Redesigning a minibinder against a bacterial carrier domain

The surface of this bacterial carrier domain-containing protein poses a problem of mixed chemistry. Leucine and isoleucine side chains lie along short helices, with small serines among them and acidic loops close by. A partner has to cover the nonpolar groups without cutting the charged ones off from water unless it offers them something in return. All structures here are modeled, so every effect on binding is a prediction rather than a measurement.

The target sequence is: MTLEQKIALLAETIETDSKNLILARSLDSLDEWDSLALISLIGMFSKSFGRNIPVETLKEFKTVQDIVNEMHE

The starting minibinder, 91 residues long, is: SADLEDRIPRLVRKIRRLLRALREKASNRRNRERLREIRRRFDQILWSQLANFGEHPDHHDGPSGALEILYNFLERIYKMLRPELEEIESR

This is the structural model for those sequences.
């Protein structure tokens, strides 16, 4: 899966414009980054990558890069 | 289960769209403050539920059981929010 495909999937998952998802972007600066976004990520990682990432790990993410780093099988 | 893995994202999208509609239609300060308070309260509950989910994901009926508990909780949030939208739209 290419970087562009990962960004598009993430944008769909948390319902934001992919232009907002620059890798260095702080997640705290995204209005869409909230408890519902974390739930959506749990579902996305399970469905698209077969991964059950612990909530505590997801809560520690600070940038878009942190999410993208985990988007693999 | 794969069924829950599809249904959870769809339900989250419904909730997000409902919250967006509520915010856009809350034209006065009182309604905006009420929506903020409702959001804060269910975020607190949701975070507590997610913390328990991450702590002991295996003590349910496996991962599928844990996802079903999360789905049922999200469904309760959706049902709580819909009357708020109808109330605001009637004003």
């Amino acid at each position: 899966m290419t970087l562009e495909q990962k960004i598009a999937l993430l944008a769909e998952t948390i319902e934001t414009d992919s232009k907002n998802l620059i890798l260095a972007r702080s997640l705290d600066s995204l209005d869409e980054w909230d408890s519902l976004a974390l739930i959506s990520l749990i579902g996305m990682f399970s469905k698209s990558f077969g991964r059950n990432i612990p909530v505590e790990t997801l809560k520690e993410f600070k940038t878009v890069q942190d999410i993208v780093n985990e988007m693999h099988e | 289960s794969a069924d829950l893995e599809d249904r959870i994202p769809r339900l989250v999208r419904k909730i997000r769209r409902l919250l967006r509609a509520l915010r856009e239609k809350a034209s006065n300060r009182r309604n905006r403050e009420r929506l903020r308070e409702i959001r804060r309260r269910f975020d607190q509950i949701l975070w507590s539920q997610l913390a328990n989910f991450g702590e002991h994901p295996d003590h349910h009926d496996g991962p599928s059981g844990a996802l079903e508990i999360l789905y049922n909780f999200l469904e309760r949030i959706y049902k709580m929010l819909r009357p708020e939208l109808e109330e605001i739209e009637s004003r």

Substitutions always refer to the binder, and each design is built on the best one so far, the incumbent, and compared with it. The starting binder cannot be placed on the target with confidence.

With Glu5Asp and Arg17Trp, both in the binder's first helix, predicted binding stays about where it was. One shortens an acidic side chain, and the other trades a positive charge for a large aromatic ring. The complex is uncertain before and after, so neither can be tied to a contact, and the starting sequence remains the incumbent.

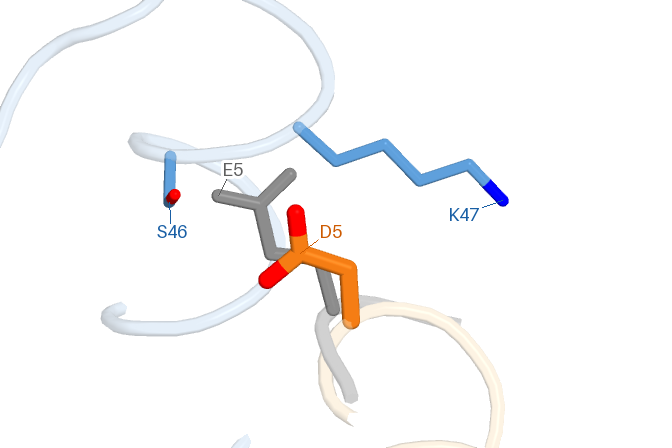
Glu5Asp is shown with target Ser46 and Lys47, with the old side chain gray, the new one orange and the target's residues blue. Only one of the repeated predictions is pictured each time, with dashes for its possible hydrogen bonds; only those that persist from model to model count as bonds in the text.

Upon Ile15Met in the first helix and Leu46Tyr in the second, the complex is predicted to form less readily. A branched aliphatic residue gives way to a flexible one at 15 and to a bulkier, partly polar ring at 46. Either could disturb packing, but there is no reliable placement to tell us which, and both are dropped.

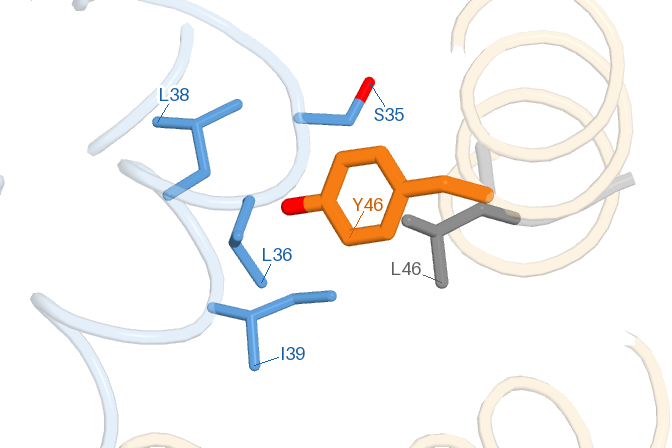
Leu46Tyr is shown with target Ser35, Leu36, Leu38 and Ile39.

For Ile15Val with Arg17Lys, the model expects binding to hold roughly level. These are conservative substitutions in the first helix, preserving a branched hydrophobe and a positive charge. The binder still has no settled position, and the incumbent stays.

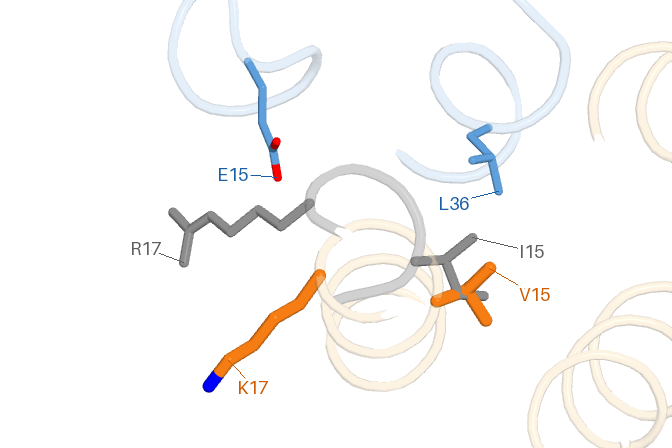
Ile15Val and Arg17Lys are shown with target Glu15 and Leu36.

Glu5Leu with Ser48Gly is expected to leave binding much as it is. The first removes a charge near the binder's amino terminus, and the second puts a flexible glycine into the second helix. No trustworthy interface emerges, and neither is kept.

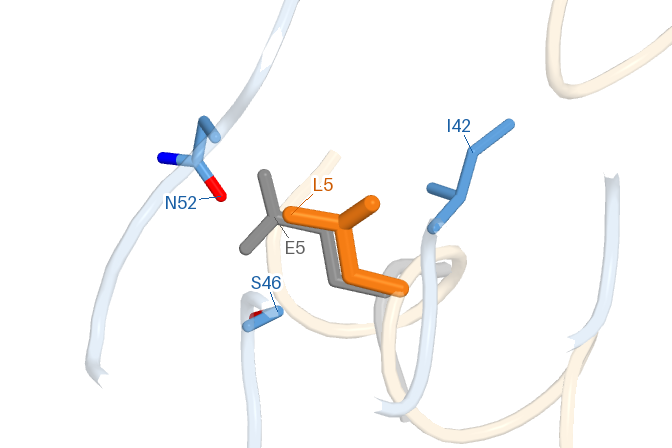
Glu5Leu is shown with target Ile42, Ser46 and Asn52, with the old binder superimposed on the new pose.

In silico, the affinity of the Arg16Trp variant declines relative to the incumbent. Since this substitution comes alone, the loss belongs to position 16 in the first helix. An indole cannot pair with an acid as a guanidinium can, which may matter on this target, though the structures are too uncertain to show it. Arg16 stays.

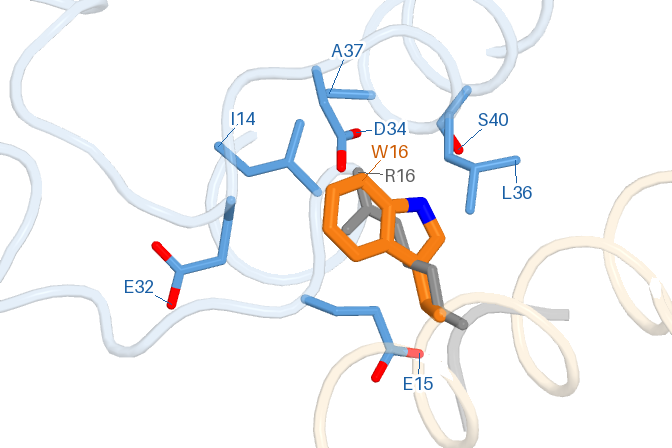
Arg16Trp is shown with target Ile14, Glu15, Glu32, Asp34, Leu36, Ala37 and Ser40.

The variant with Glu5Leu and Glu37Asp behaves in the model as about the equal of the incumbent. Leucine at 5 now accompanies a shorter acid in the second helix. The docking remains unresolved, and the pair is set aside.

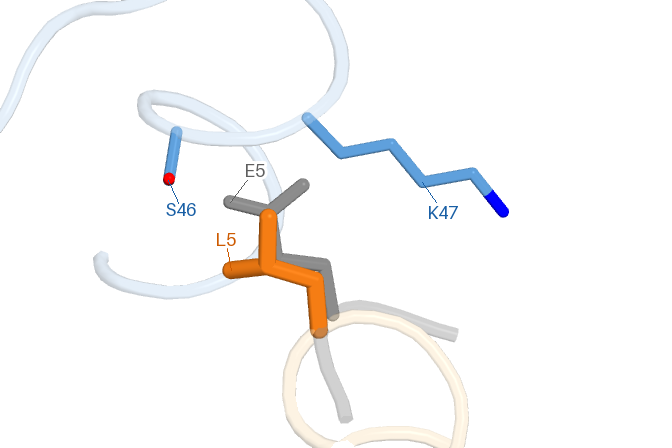
Glu5Leu is shown with target Ser46 and Lys47.

With Ile8Ala and Arg16Thr, predicted binding goes down. Both shrink side chains in the first helix, and no dependable contacts are available to explain the loss. It fits the idea that position 16 needs arginine's reach and charge, which neither tryptophan nor threonine supplies, but losing Ile8 could contribute too. Neither is retained.

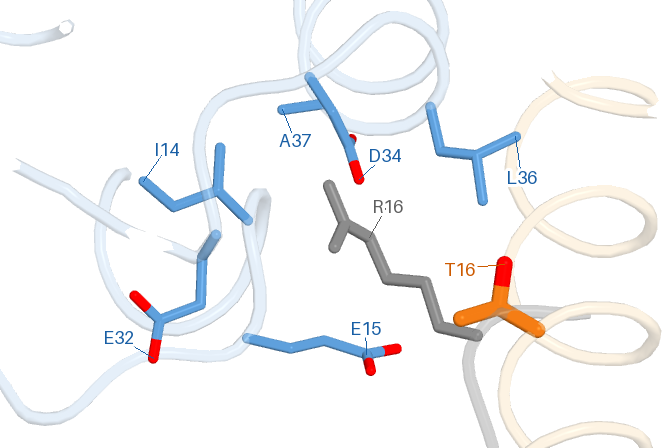
Arg16Thr is shown with target Ile14, Glu15, Glu32, Asp34, Leu36 and Ala37.

Upon Leu19Ala and Arg39Gln, the modeled complex forms less readily. The first helix loses nonpolar bulk and the second loses a positive charge. With the binder's position still in doubt, I cannot apportion the cost, and the incumbent is unchanged.

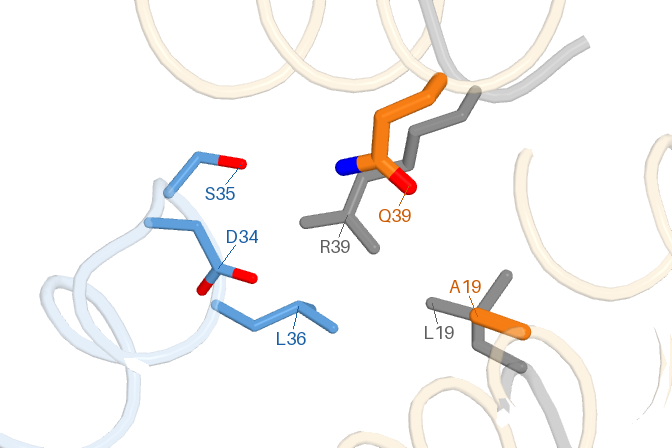
Arg39Gln and Leu19Ala are shown with target Asp34, Ser35 and Leu36.

For Glu5Ser, the model expects binding to stay about the same, again without a convincing complex. Aspartate, leucine and serine have now all appeared at 5 with little effect, suggesting that the position is indifferent in this background. The glutamate remains.

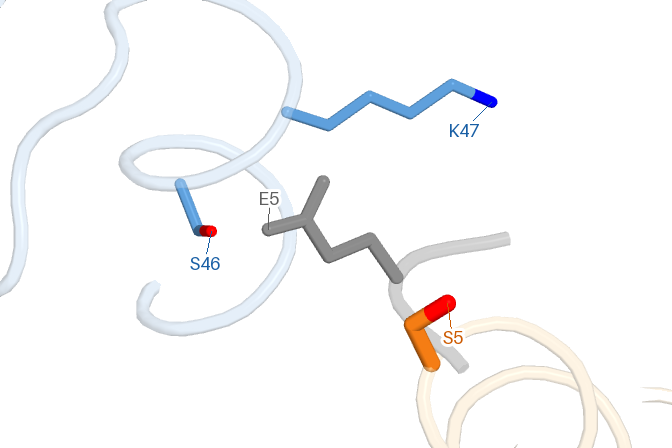
Glu5Ser is shown with target Ser46 and Lys47.

Arg39Lys is expected to improve binding. The binder now takes up a credible position, with Lys39 in its second helix forming a salt bridge to target Asp34. Arginine is also positive, so charge alone cannot be the reason; perhaps lysine's shorter chain and compact tip fit better beside this loop. Glutamine, tried earlier with Leu19Ala, could not have made that ion pair. This design becomes the incumbent.

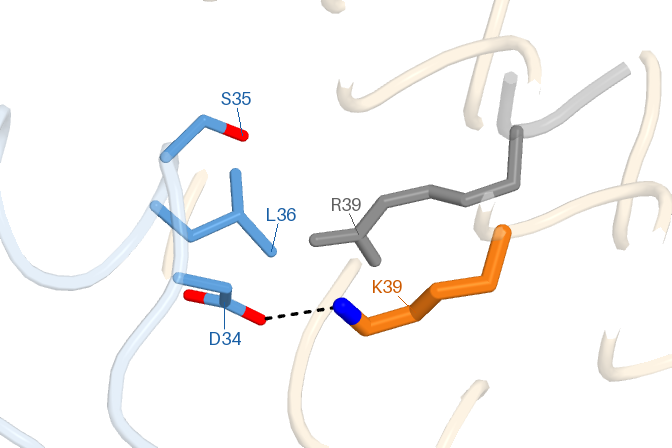
Arg39Lys is shown with target Asp34, Ser35 and Leu36.

In silico, the affinity of the variant with Gln44Ala and Trp47Met improves greatly over the incumbent. Both lie in the second helix. Position 44 has no persistent contact with the target either way, while Met47 rests against the same target residues as the tryptophan did: Ser35, Leu38 and Lys59.

The differences appear elsewhere. Binder Arg13 now lies against target Glu15, and binder Asp43 against target Ser35. Binder Leu50 leaves target Leu38 and meets Val55, while binder Arg16 loses its packing with target Leu36. A slimmer, more pliable methionine may let the helices settle differently, and alanine may stabilize the second helix, but the two effects are not separated. Both substitutions go forward in the new incumbent.

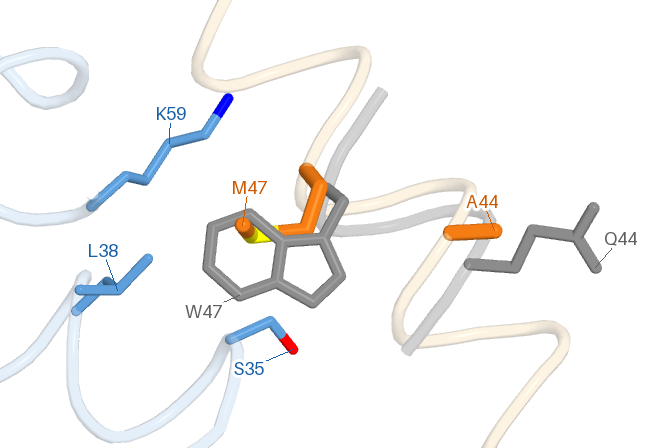
Trp47Met and Gln44Ala are shown with target Ser35, Leu38 and Lys59.

The variant with Val12Met and Arg17Tyr behaves in the model as a severely compromised binder. In the incumbent's first helix, Val12 nestles against target Leu36 and Ile39, and Arg17 forms a salt bridge with target Glu15. After the substitutions, the complex is no longer well defined. Methionine may crowd a space suited to valine, and tyrosine cannot keep the ion pair; either could be responsible. Arg17Trp seemed harmless earlier, but that background had no clear interface to lose. The incumbent stands.

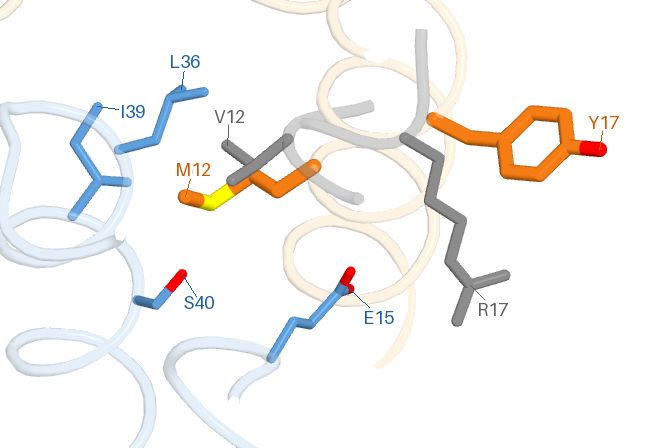
Val12Met and Arg17Tyr are shown with target Glu15, Leu36, Ile39 and Ser40.

With Arg20Leu and Leu70Trp, predicted binding falls sharply. Arg20, in the first helix, donates a hydrogen bond to the backbone of target Glu15, whereas leucine has no side-chain donor and makes no lasting contact. In the third helix, Leu70 touches target Ile39, but the larger tryptophan meets Ile42 instead. Binder Arg16 also returns to packing against target Leu36. The lost hydrogen bond and the added bulk are both plausible causes, and the pair is discarded.

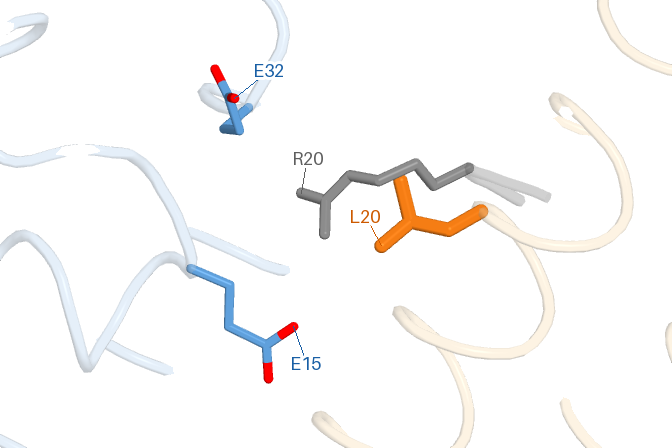
Arg20Leu is shown with target Glu15 and Glu32.

Upon Leu46Gly, the complex is predicted to form far less readily. Leu46 extends from the binder's second helix onto target Ser35 and Ile39, and without it the model can no longer place the binder reliably. Glycine removes that nonpolar cover and probably loosens the helix as well. Taken with the earlier tyrosine design, which also changed position 15, this suggests a place for a medium-sized aliphatic residue. Leu46 stays.

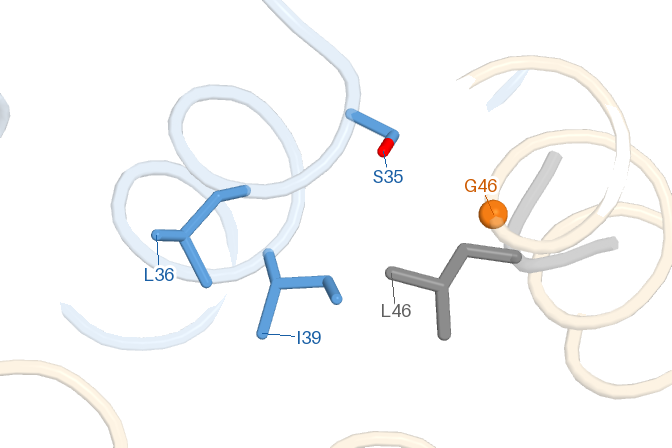
Leu46Gly is shown with target Ser35, Leu36 and Ile39.

For Met47Ser with Gly54Lys, the model expects binding to drop steeply. In the second helix, Ser47 only grazes target Ser35 and Lys59 and no longer reaches Leu38, all of which methionine covered. Binder Asp43 loses its packing with target Ser35, and binder Arg16 again leans on target Leu36. Position 54 has no sustained target contact as glycine or lysine. An underfilled space at 47 is the likelier explanation, although an indirect effect of Lys54 cannot be excluded. Neither is kept.

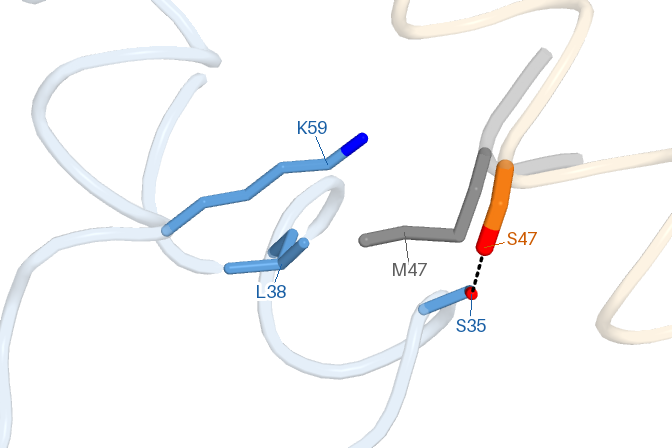
Met47Ser is shown with target Ser35, Leu38 and Lys59.

Phe53Leu with Pro83Arg is expected to improve binding. Neither position, in the second and third helices respectively, touches the target consistently before or after, so the contacts do not explain the gain. Replacing proline could regularize the third helix, but that is conjecture, and the leucine may matter as much. This design becomes the incumbent.

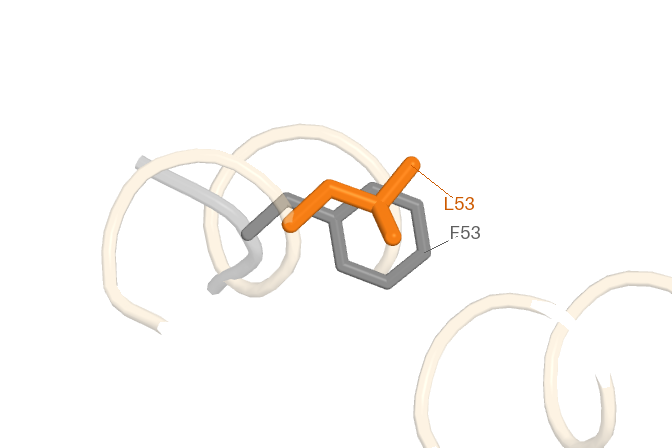
Phe53Leu is shown, with no target residue close enough to be drawn.

The best design overall therefore carries Arg39Lys, Gln44Ala, Trp47Met, Phe53Leu and Pro83Arg. It is predicted to bind far better than the start, with a confidently modeled interface.

Its sequence is: SADLEDRIPRLVRKIRRLLRALREKASNRRNRERLREIKRRFDAILMSQLANLGEHPDHHDGPSGALEILYNFLERIYKMLRRELEEIESR

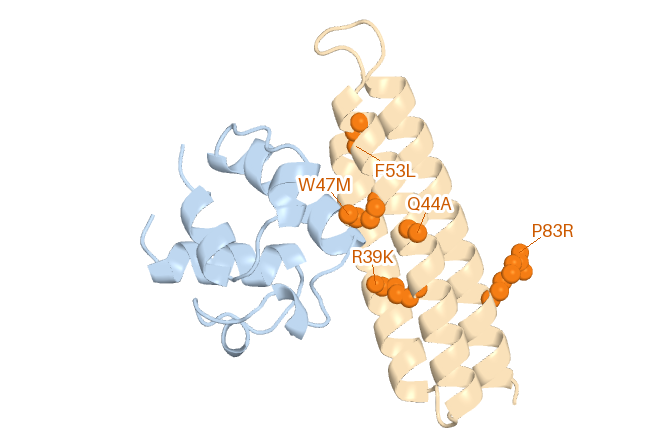
The whole final complex is shown with the target pale blue, the binder pale orange and the side chains that differ from the start as orange spheres.

The predictions favor a binder that covers the target's exposed helical side chains with aliphatic residues of moderate size. In the final model, binder Val12 and Ile15 meet target Leu36. From the second helix, Leu46 covers target Ser35 and Ile39, Met47 lies across target Ser35, Leu38 and Lys59, and Leu50 reaches target Ile39 and Val55.

Around this patch, they favor positive side chains facing the acidic loops. Binder Lys39, preferred to arginine, pairs with target Asp34. Binder Arg16 forms a salt bridge with target Glu15, rests against it and Ile14, and hydrogen bonds to target Ser40 and the Leu36 backbone, while binder Arg13 also lies against Glu15. Binder Asp43 hydrogen bonds to target Ser35, though its closeness to target Asp34 is a possible source of repulsion.

The models argue most directly against replacing Arg16 with tryptophan or stripping Leu46 to glycine. Evidence from paired substitutions also cautions against tryptophan or serine at 47, and against bulkier residues at 12, 46 and 70. The same holds for removing the charge at 17 or 20, although neither arginine appears among the final model's contacts. On these predictions, the target is best met by snug aliphatic packing bordered by well-placed positive charges.